# Fitting a minibinder to a MerR family regulator

A tyrosine sits among isoleucines and acidic side chains on this target, offering a binder both an aromatic ring to lean against and a backbone to hydrogen-bond with. The target is a MerR family transcriptional regulator from Streptomyces, and its partner is a helical minibinder of 75 residues. All structures and binding effects here are computed predictions, not experimental findings.

Target sequence: MTADDSFGRLDDADYPAYTMGRAAEMLGTTQSFLRAVGDARLITPLRSAGGHRRYSRYQLRIAARARELVDHGTPIEAACRIVILEDQLGEAQRINAEHRRAAEASKPPAA

Starting binder: MPLTPEQRAIYERFFDRMQRRYDARQGRVSHLALNRLHQQVMEESVADEPDISREDRDAVQVALYLEWSRRYKAQ

Predicted structure:
Amino acid sequence: MTADDSFGRLDDADYPAYTMGRAAEMLGTTQSFLRAVGDARLITPLRSAGGHRRYSRYQLRIAARARELVDHGTPIEAACRIVILEDQLGEAQRINAEHRRAAEASKPPAA
Amino acid sequence: MPLTPEQRAIYERFFDRMQRRYDARQGRVSHLALNRLHQQVMEESVADEPDISREDRDAVQVALYLEWSRRYKAQ
């Protein structure tokens, strides 16, 4: 995958650059696994102009987390749900940190 | 890739749905939540307009994805 338009943003983790076959190779997994995480709506590949499925590096990172859970004995549907919940928790934690920062910035100085 | 005029009209309708769903969410949307919302919007929109060709829906899907990813990174 070296076409300039497909990789004009090689540093762009959101660009849908990788075929399903290549994605499976990169993760050390199967196309069946990638289909299962798509069925669970954890990640869904995009399609190129020719209709070929493509994944981004970001999507591969998300799938890799689910794969890690599966490798440690978590059933795949539960692994996808855990990844979604981890993401929701992380976002809630980021929001709470922002609220604490804003509250501290508005406090009068103690001294 | 520039969209054809027909594809742009489809894109504008799907974008409007994406915008409405995004605005209805309270608080900040995570990167994963945004990607999942994009797919939900595509599924709903295609179900509402089943006559759109596969080629046109695929072009719109990518264009919509890339635009909202750009907006996310600009925040």

Each variant is made from the template, meaning the best design so far, and compared with it. Residues belong to the binder unless marked as the target's.

## The loop and the adjoining helices

Loop residue S30 hydrogen-bonds to target D87 and rests against target E91, while V62 in helix 3 grazes target L46 and R47. How does a variant with S30H and V62W bind? It is predicted to bind more weakly than the template. H30 keeps the hydrogen bond, and W62 spreads across target P16, L46, R47, S48 and R54, so the contacts don't explain the loss.

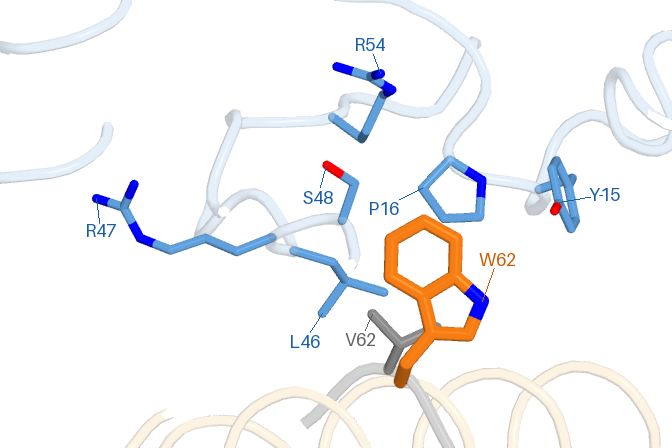
V62W near target P16, L46 and R47, with the old side chain gray, the new one orange and target residues blue. In every panel, a dashed line is a polar contact in that particular model; some don't hold up in repeat predictions, and the text doesn't count them.

S30R changes the same serine, and E43Y replaces a helix 2 glutamate that forms a salt bridge with target R41. Is it true that this variant binds less tightly? True, and by a large predicted margin. No reliable bound structure emerges. Losing either polar interaction could be responsible.

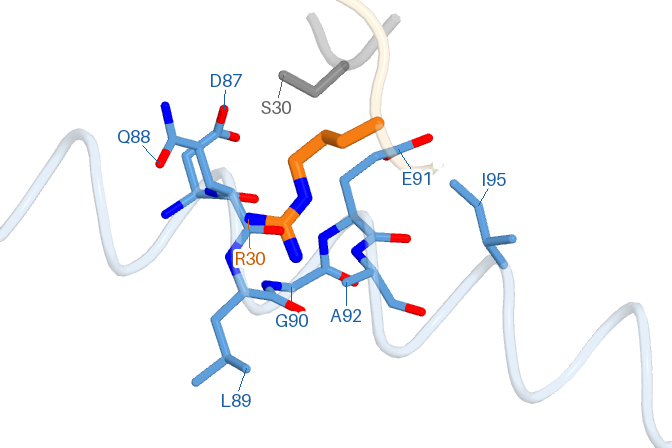
S30R laid onto the template's pose, near target D87 and E91.

L32 in helix 2 nestles against target I62, I84 and D87, and its backbone hydrogen-bonds to target Y58. S53 has no lasting target contact. How would the binder fare with L32D and S53D? Likely far worse, and the model cannot place it with confidence. A carboxylate among isoleucines and beside another acid is a plausible cause, though S53D may contribute.

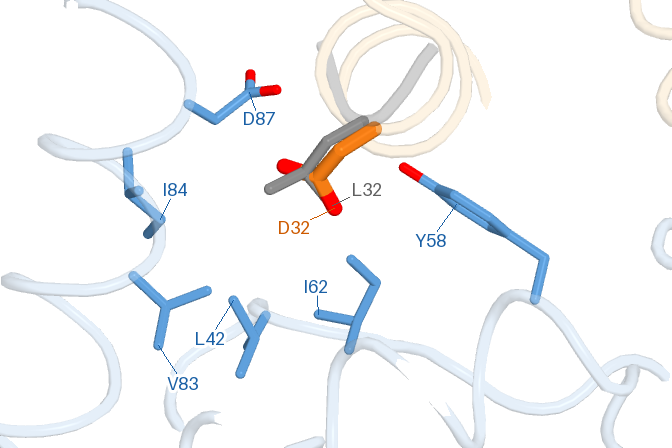
L32D laid onto the template's pose, among target I62, I84 and D87.

L32F alone puts an aromatic ring into that pocket. Would you keep it or drop it? Drop it, as predicted binding suffers badly. F32 retains the leucine's neighbors and adds target L42, while R28 loses its salt bridge to target E98. The pocket may be selective for shape as well as hydrophobicity.

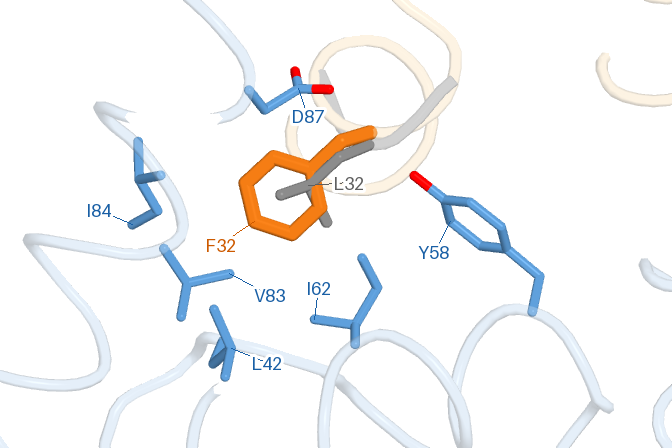
L32F among target L42, Y58, I62 and I84.

D58 in helix 3 lies against target R47. How does the D58A variant compare? It is predicted to bind more tightly and becomes the template. The alanine only brushes target R47, S48 and A49, but N35 now meets target Y58, and V62 settles against target P16 and L46. A smaller side chain may let the helices seat more closely.

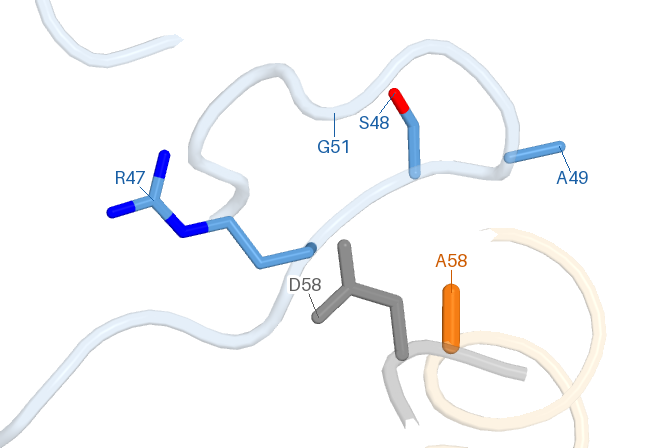
D58A beside target R47, S48 and A49.

L32R replaces the pocket leucine, and Q39S shortens a helix 2 glutamine that touches target T44. True or false: does binding weaken? True, the prediction is far worse, with no dependable pose. Burying a charge among the target's isoleucines is probably costly, although the effect of Q39S cannot be separated.

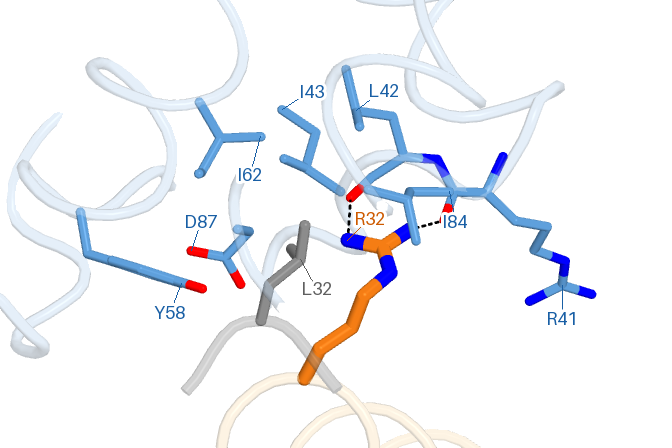
L32R near target L42, I62, I84 and D87.

## The polar rim

Loop residue R28 forms salt bridges with target E91 and E98 and touches target I95, while E43 pairs with target R41. Were the binder to carry R28V and E43R, how would it do? Likely worse than the template. V28 contacts target E91, A92 and I95 but cannot pair with a charge, and R43 brings positive charge beside target R41. Either change could spoil the electrostatic match.

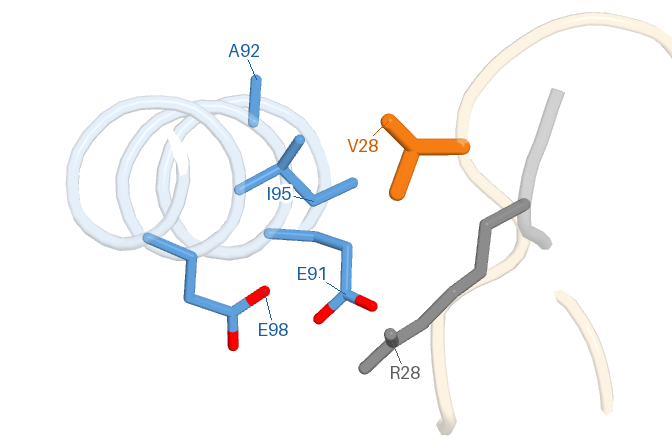
R28V beside target E91, A92, I95 and E98.

M1 skims target R9, and K73 in helix 3 forms salt bridges with target D12 and D14. Are M1L and K73Q worth keeping? Either way, predicted binding hardly shifts, so the template stays. L1 still skims target R9, and Q73 only grazes target D14, which suggests that these salt bridges add little net benefit.

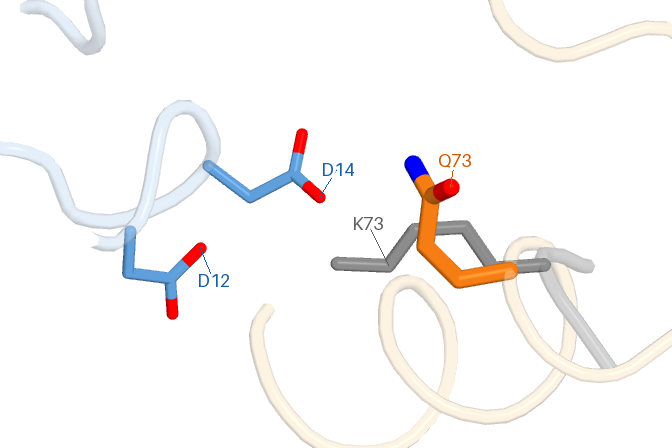
K73Q near target D12 and D14.

Q39N shortens the amide resting against target T44. How does this variant bind? About as the template does, by prediction, and it is not carried forward. N39 hydrogen-bonds to target T44, and N35 to target Q59. Such bonds may do little more than replace bonds to water.

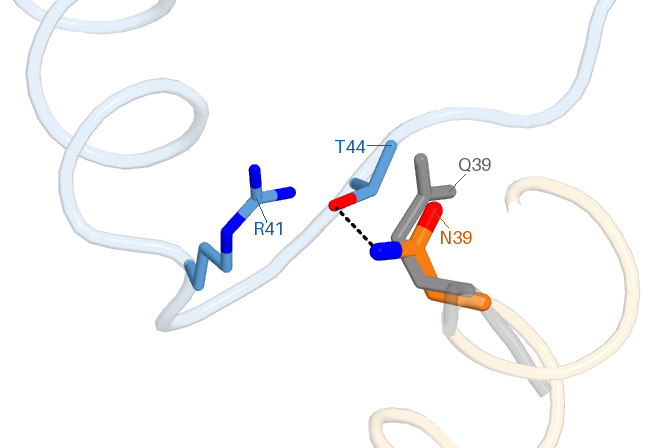
Q39N beside target R41 and T44.

## The faces of helices 2 and 3

In helix 3, V62 contacts target P16 and L46, and S69 touches target D14. Is it true that V62L with S69M loosens binding? False: the variant is predicted to bind more tightly and becomes the template. L62 and M69 keep the same partners, while nearby A58 gains contact with target A49. The larger nonpolar side chains may fill the interface better, but neither mutation can take the credit alone.

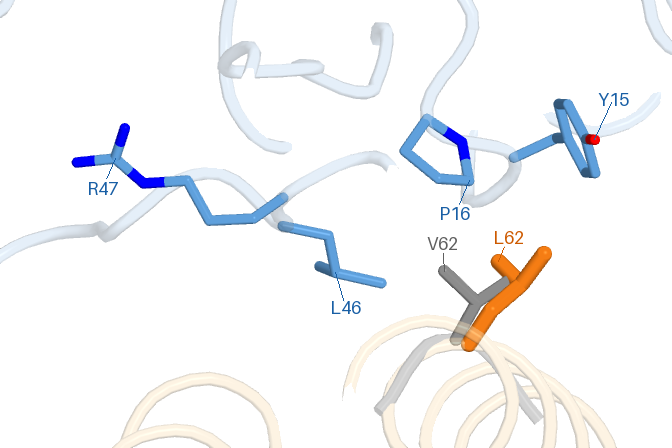
V62L near target Y15, P16 and L46.

Loop residue V29 has no persistent target contact, and Q39 in this template hydrogen-bonds to target T44. How would V29E with Q39K fare? Likely on par with the template, which is retained. E29 just reaches target E91, and K39 touches target T44 without the hydrogen bond, hinting that this bond is dispensable.

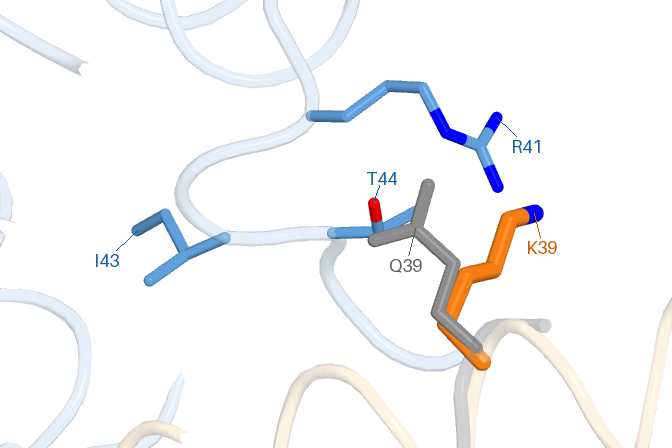
Q39K near target R41, I43 and T44.

L66 leans on target Y15, and M69 on target D14. Would you keep L66K with M69R? Drop them, because predicted binding falls sharply. R69 gains a salt bridge to target D12, but K66 gives up the tyrosine contact and sits near the like charge of target R9. N35 also loses its hold on target Y58 and Q59. Repulsion and lost packing may outweigh the new bridge.

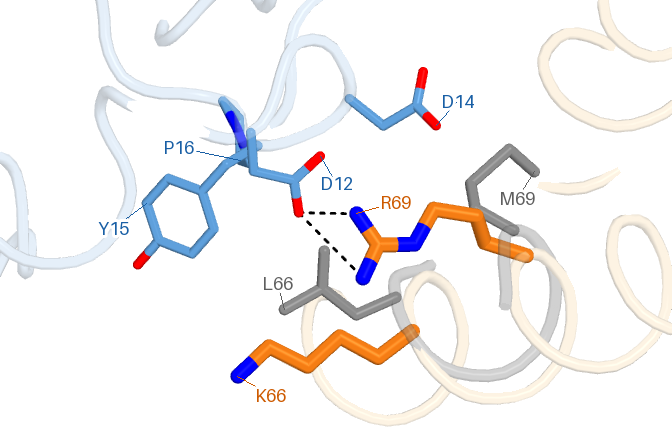
L66K and M69R near target D12, D14 and Y15.

L32 now contacts target L42, I62, V83, I84 and D87. How does L32F bind in this setting? Far more weakly than the template, according to the model. F32 loses contact with target I62 and V83, along with the backbone hydrogen bond to target Y58. Its poor showing in both backgrounds suggests that the rigid ring fits less well than a branched leucine.

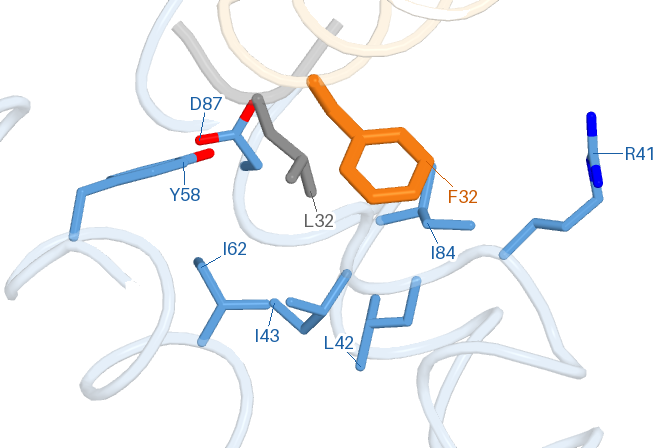
L32F among target L42, Y58, I62, I84 and D87.

Early in helix 3, E55 lightly touches target A49, and A58 sits against the same residue. True or false: do E55L and A58L weaken binding? True, and greatly, in a prediction that yields no trustworthy pose. Leucine might crowd position 58, or the binder might need its glutamate at 55.

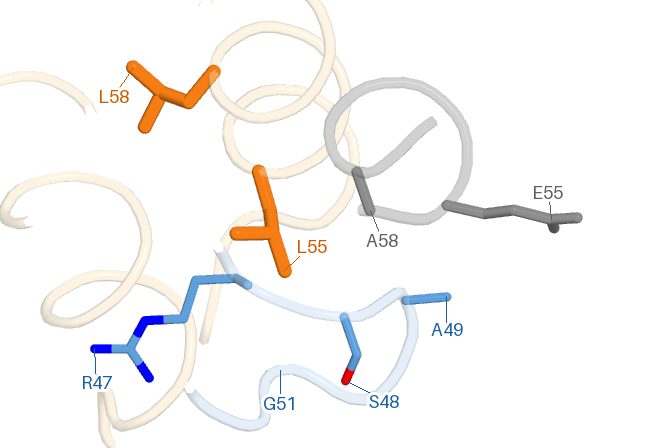
E55L and A58L laid onto the template's pose, near target R47, S48 and A49.

In helix 2, A33 grazes target D87, and Q39 hydrogen-bonds to target T44. How would the binder fare with A33G and Q39A? Likely better, and this variant becomes the template. G33 still grazes target D87, and A39 touches target T44 without a hydrogen bond. The contacts offer no clear explanation, and either mutation could supply the gain.

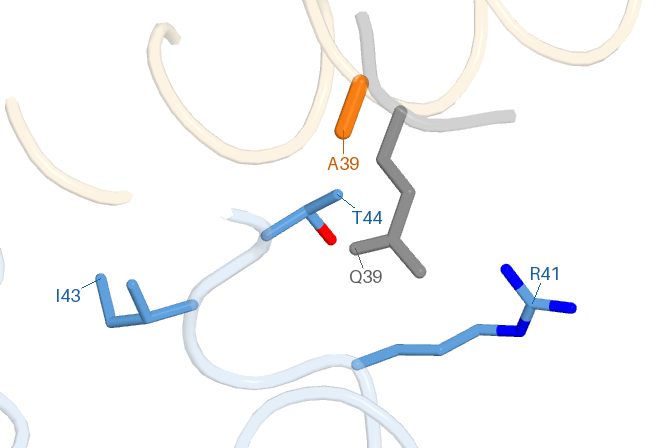
Q39A beside target R41, I43 and T44.

E55M alone replaces the glutamate that skims target A49. Keep it or drop it? Drop it, since predicted binding suffers greatly and the bound arrangement becomes uncertain. So faint a contact cannot explain this, but the glutamate may support the binder's fold or charge balance. The result also cautions against blaming A58L for the earlier loss with E55L.

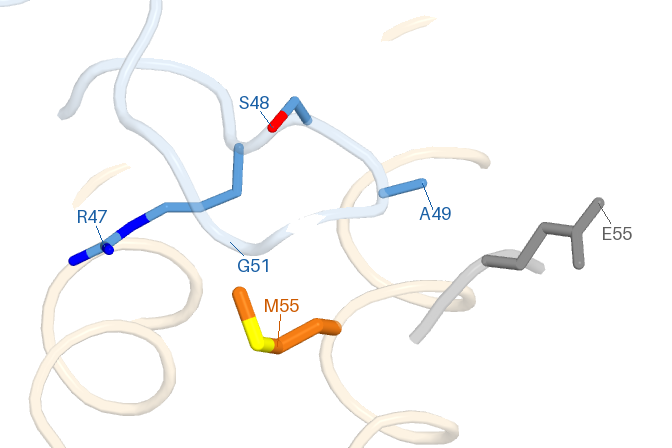
E55M laid onto the template's pose, near target R47, S48 and A49.

## Around the target's tyrosines and back to the loop

H31 in helix 2 hydrogen-bonds to target D14 and lies against target Y58. How does the H31Y variant bind? More weakly than the template, the model predicts. Y31 preserves those interactions, but target Y58 loses its hydrogen bond with the L32 backbone and its contact with N35. The larger ring may nudge the helix out of position.

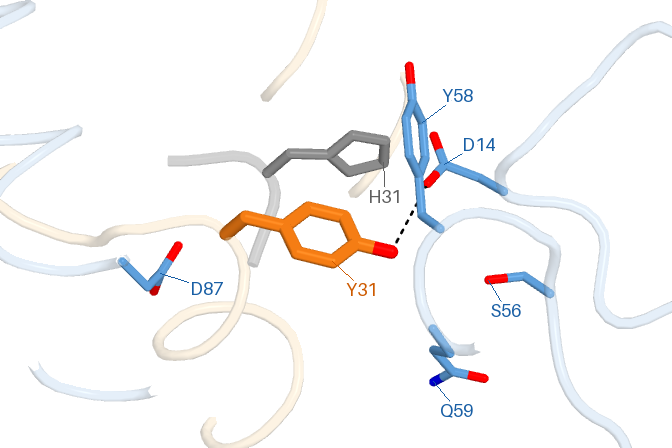
H31Y near target D14, Y58 and Q59.

L66E puts an acid in place of the leucine touching target Y15. Is it true that binding weakens? False, as predicted binding is roughly equal, and the template stays. E66 only brushes target Y15, while Y65 gains a hydrogen bond to the backbone of target D14. The leucine's packing therefore seems optional, and the loss with L66K and M69R more likely reflects positive charge or the change at 69.

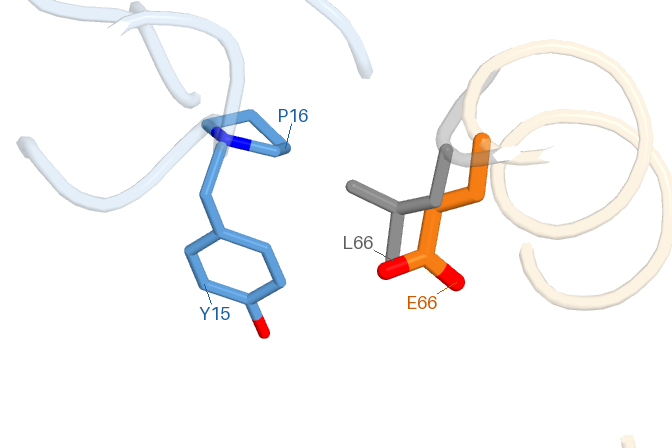
L66E beside target Y15 and P16.

G27 sits in the loop without a stable target contact. Were the binder to carry G27E, how would it fare? Likely on par with the template, so the mutation is left out. R28 gains a salt bridge to target E91, but E27 itself finds no steady partner, which may be why little changes.

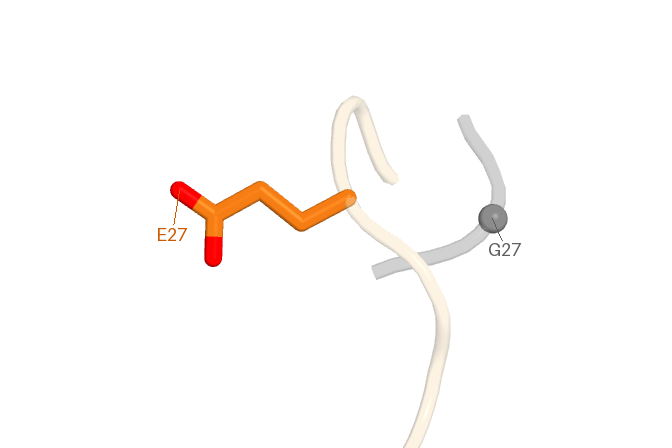
G27E with the old binder laid onto the new pose and no target residue close enough to draw.

## The whole interface

The best design carries A33G, Q39A, D58A, V62L and S69M. It is predicted to bind far better than the starting binder, and its interface is modelled with confidence.

Final binder: MPLTPEQRAIYERFFDRMQRRYDARQGRVSHLGLNRLHAQVMEESVADEPDISREDRAAVQLALYLEWMRRYKAQ

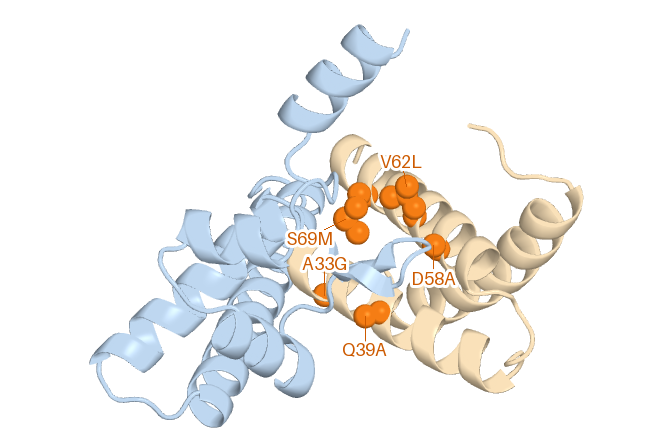
The final complex, with the target pale blue, the binder pale orange and side chains that differ from the start as orange spheres.

On helix 2, the predictions favor leucine at 32, facing the pocket around target I62, and histidine at 31, between target D14 and Y58. N35 meets target Y58 and Q59, and R36 reaches target R41 and I84, though neither is varied here. S30 and E43 supply polar partners for target D87 and R41. Variants that replace them fare worse, but always alongside another mutation. Glycine at 33 and alanine at 39 are favored as a pair.

On helix 3, the predictions favor a small alanine at 58 beside target S48 and A49, with leucine at 62 and methionine at 69 together covering target P16, L46 and D14. The unchanged Q61 and Y65 complete the contact with target L46. Glutamate is worth retaining at 55 despite its slight contact, whereas the salt bridges of K73 appear expendable.

The predictions argue against phenylalanine or a charge at 32, tyrosine at 31, a hydrophobic replacement at 55, and positive charges at 66 and 69 together. Overall, they favor closely fitting nonpolar side chains bordered by compatible polar ones, and an added contact or salt bridge is no guarantee of better modelled binding.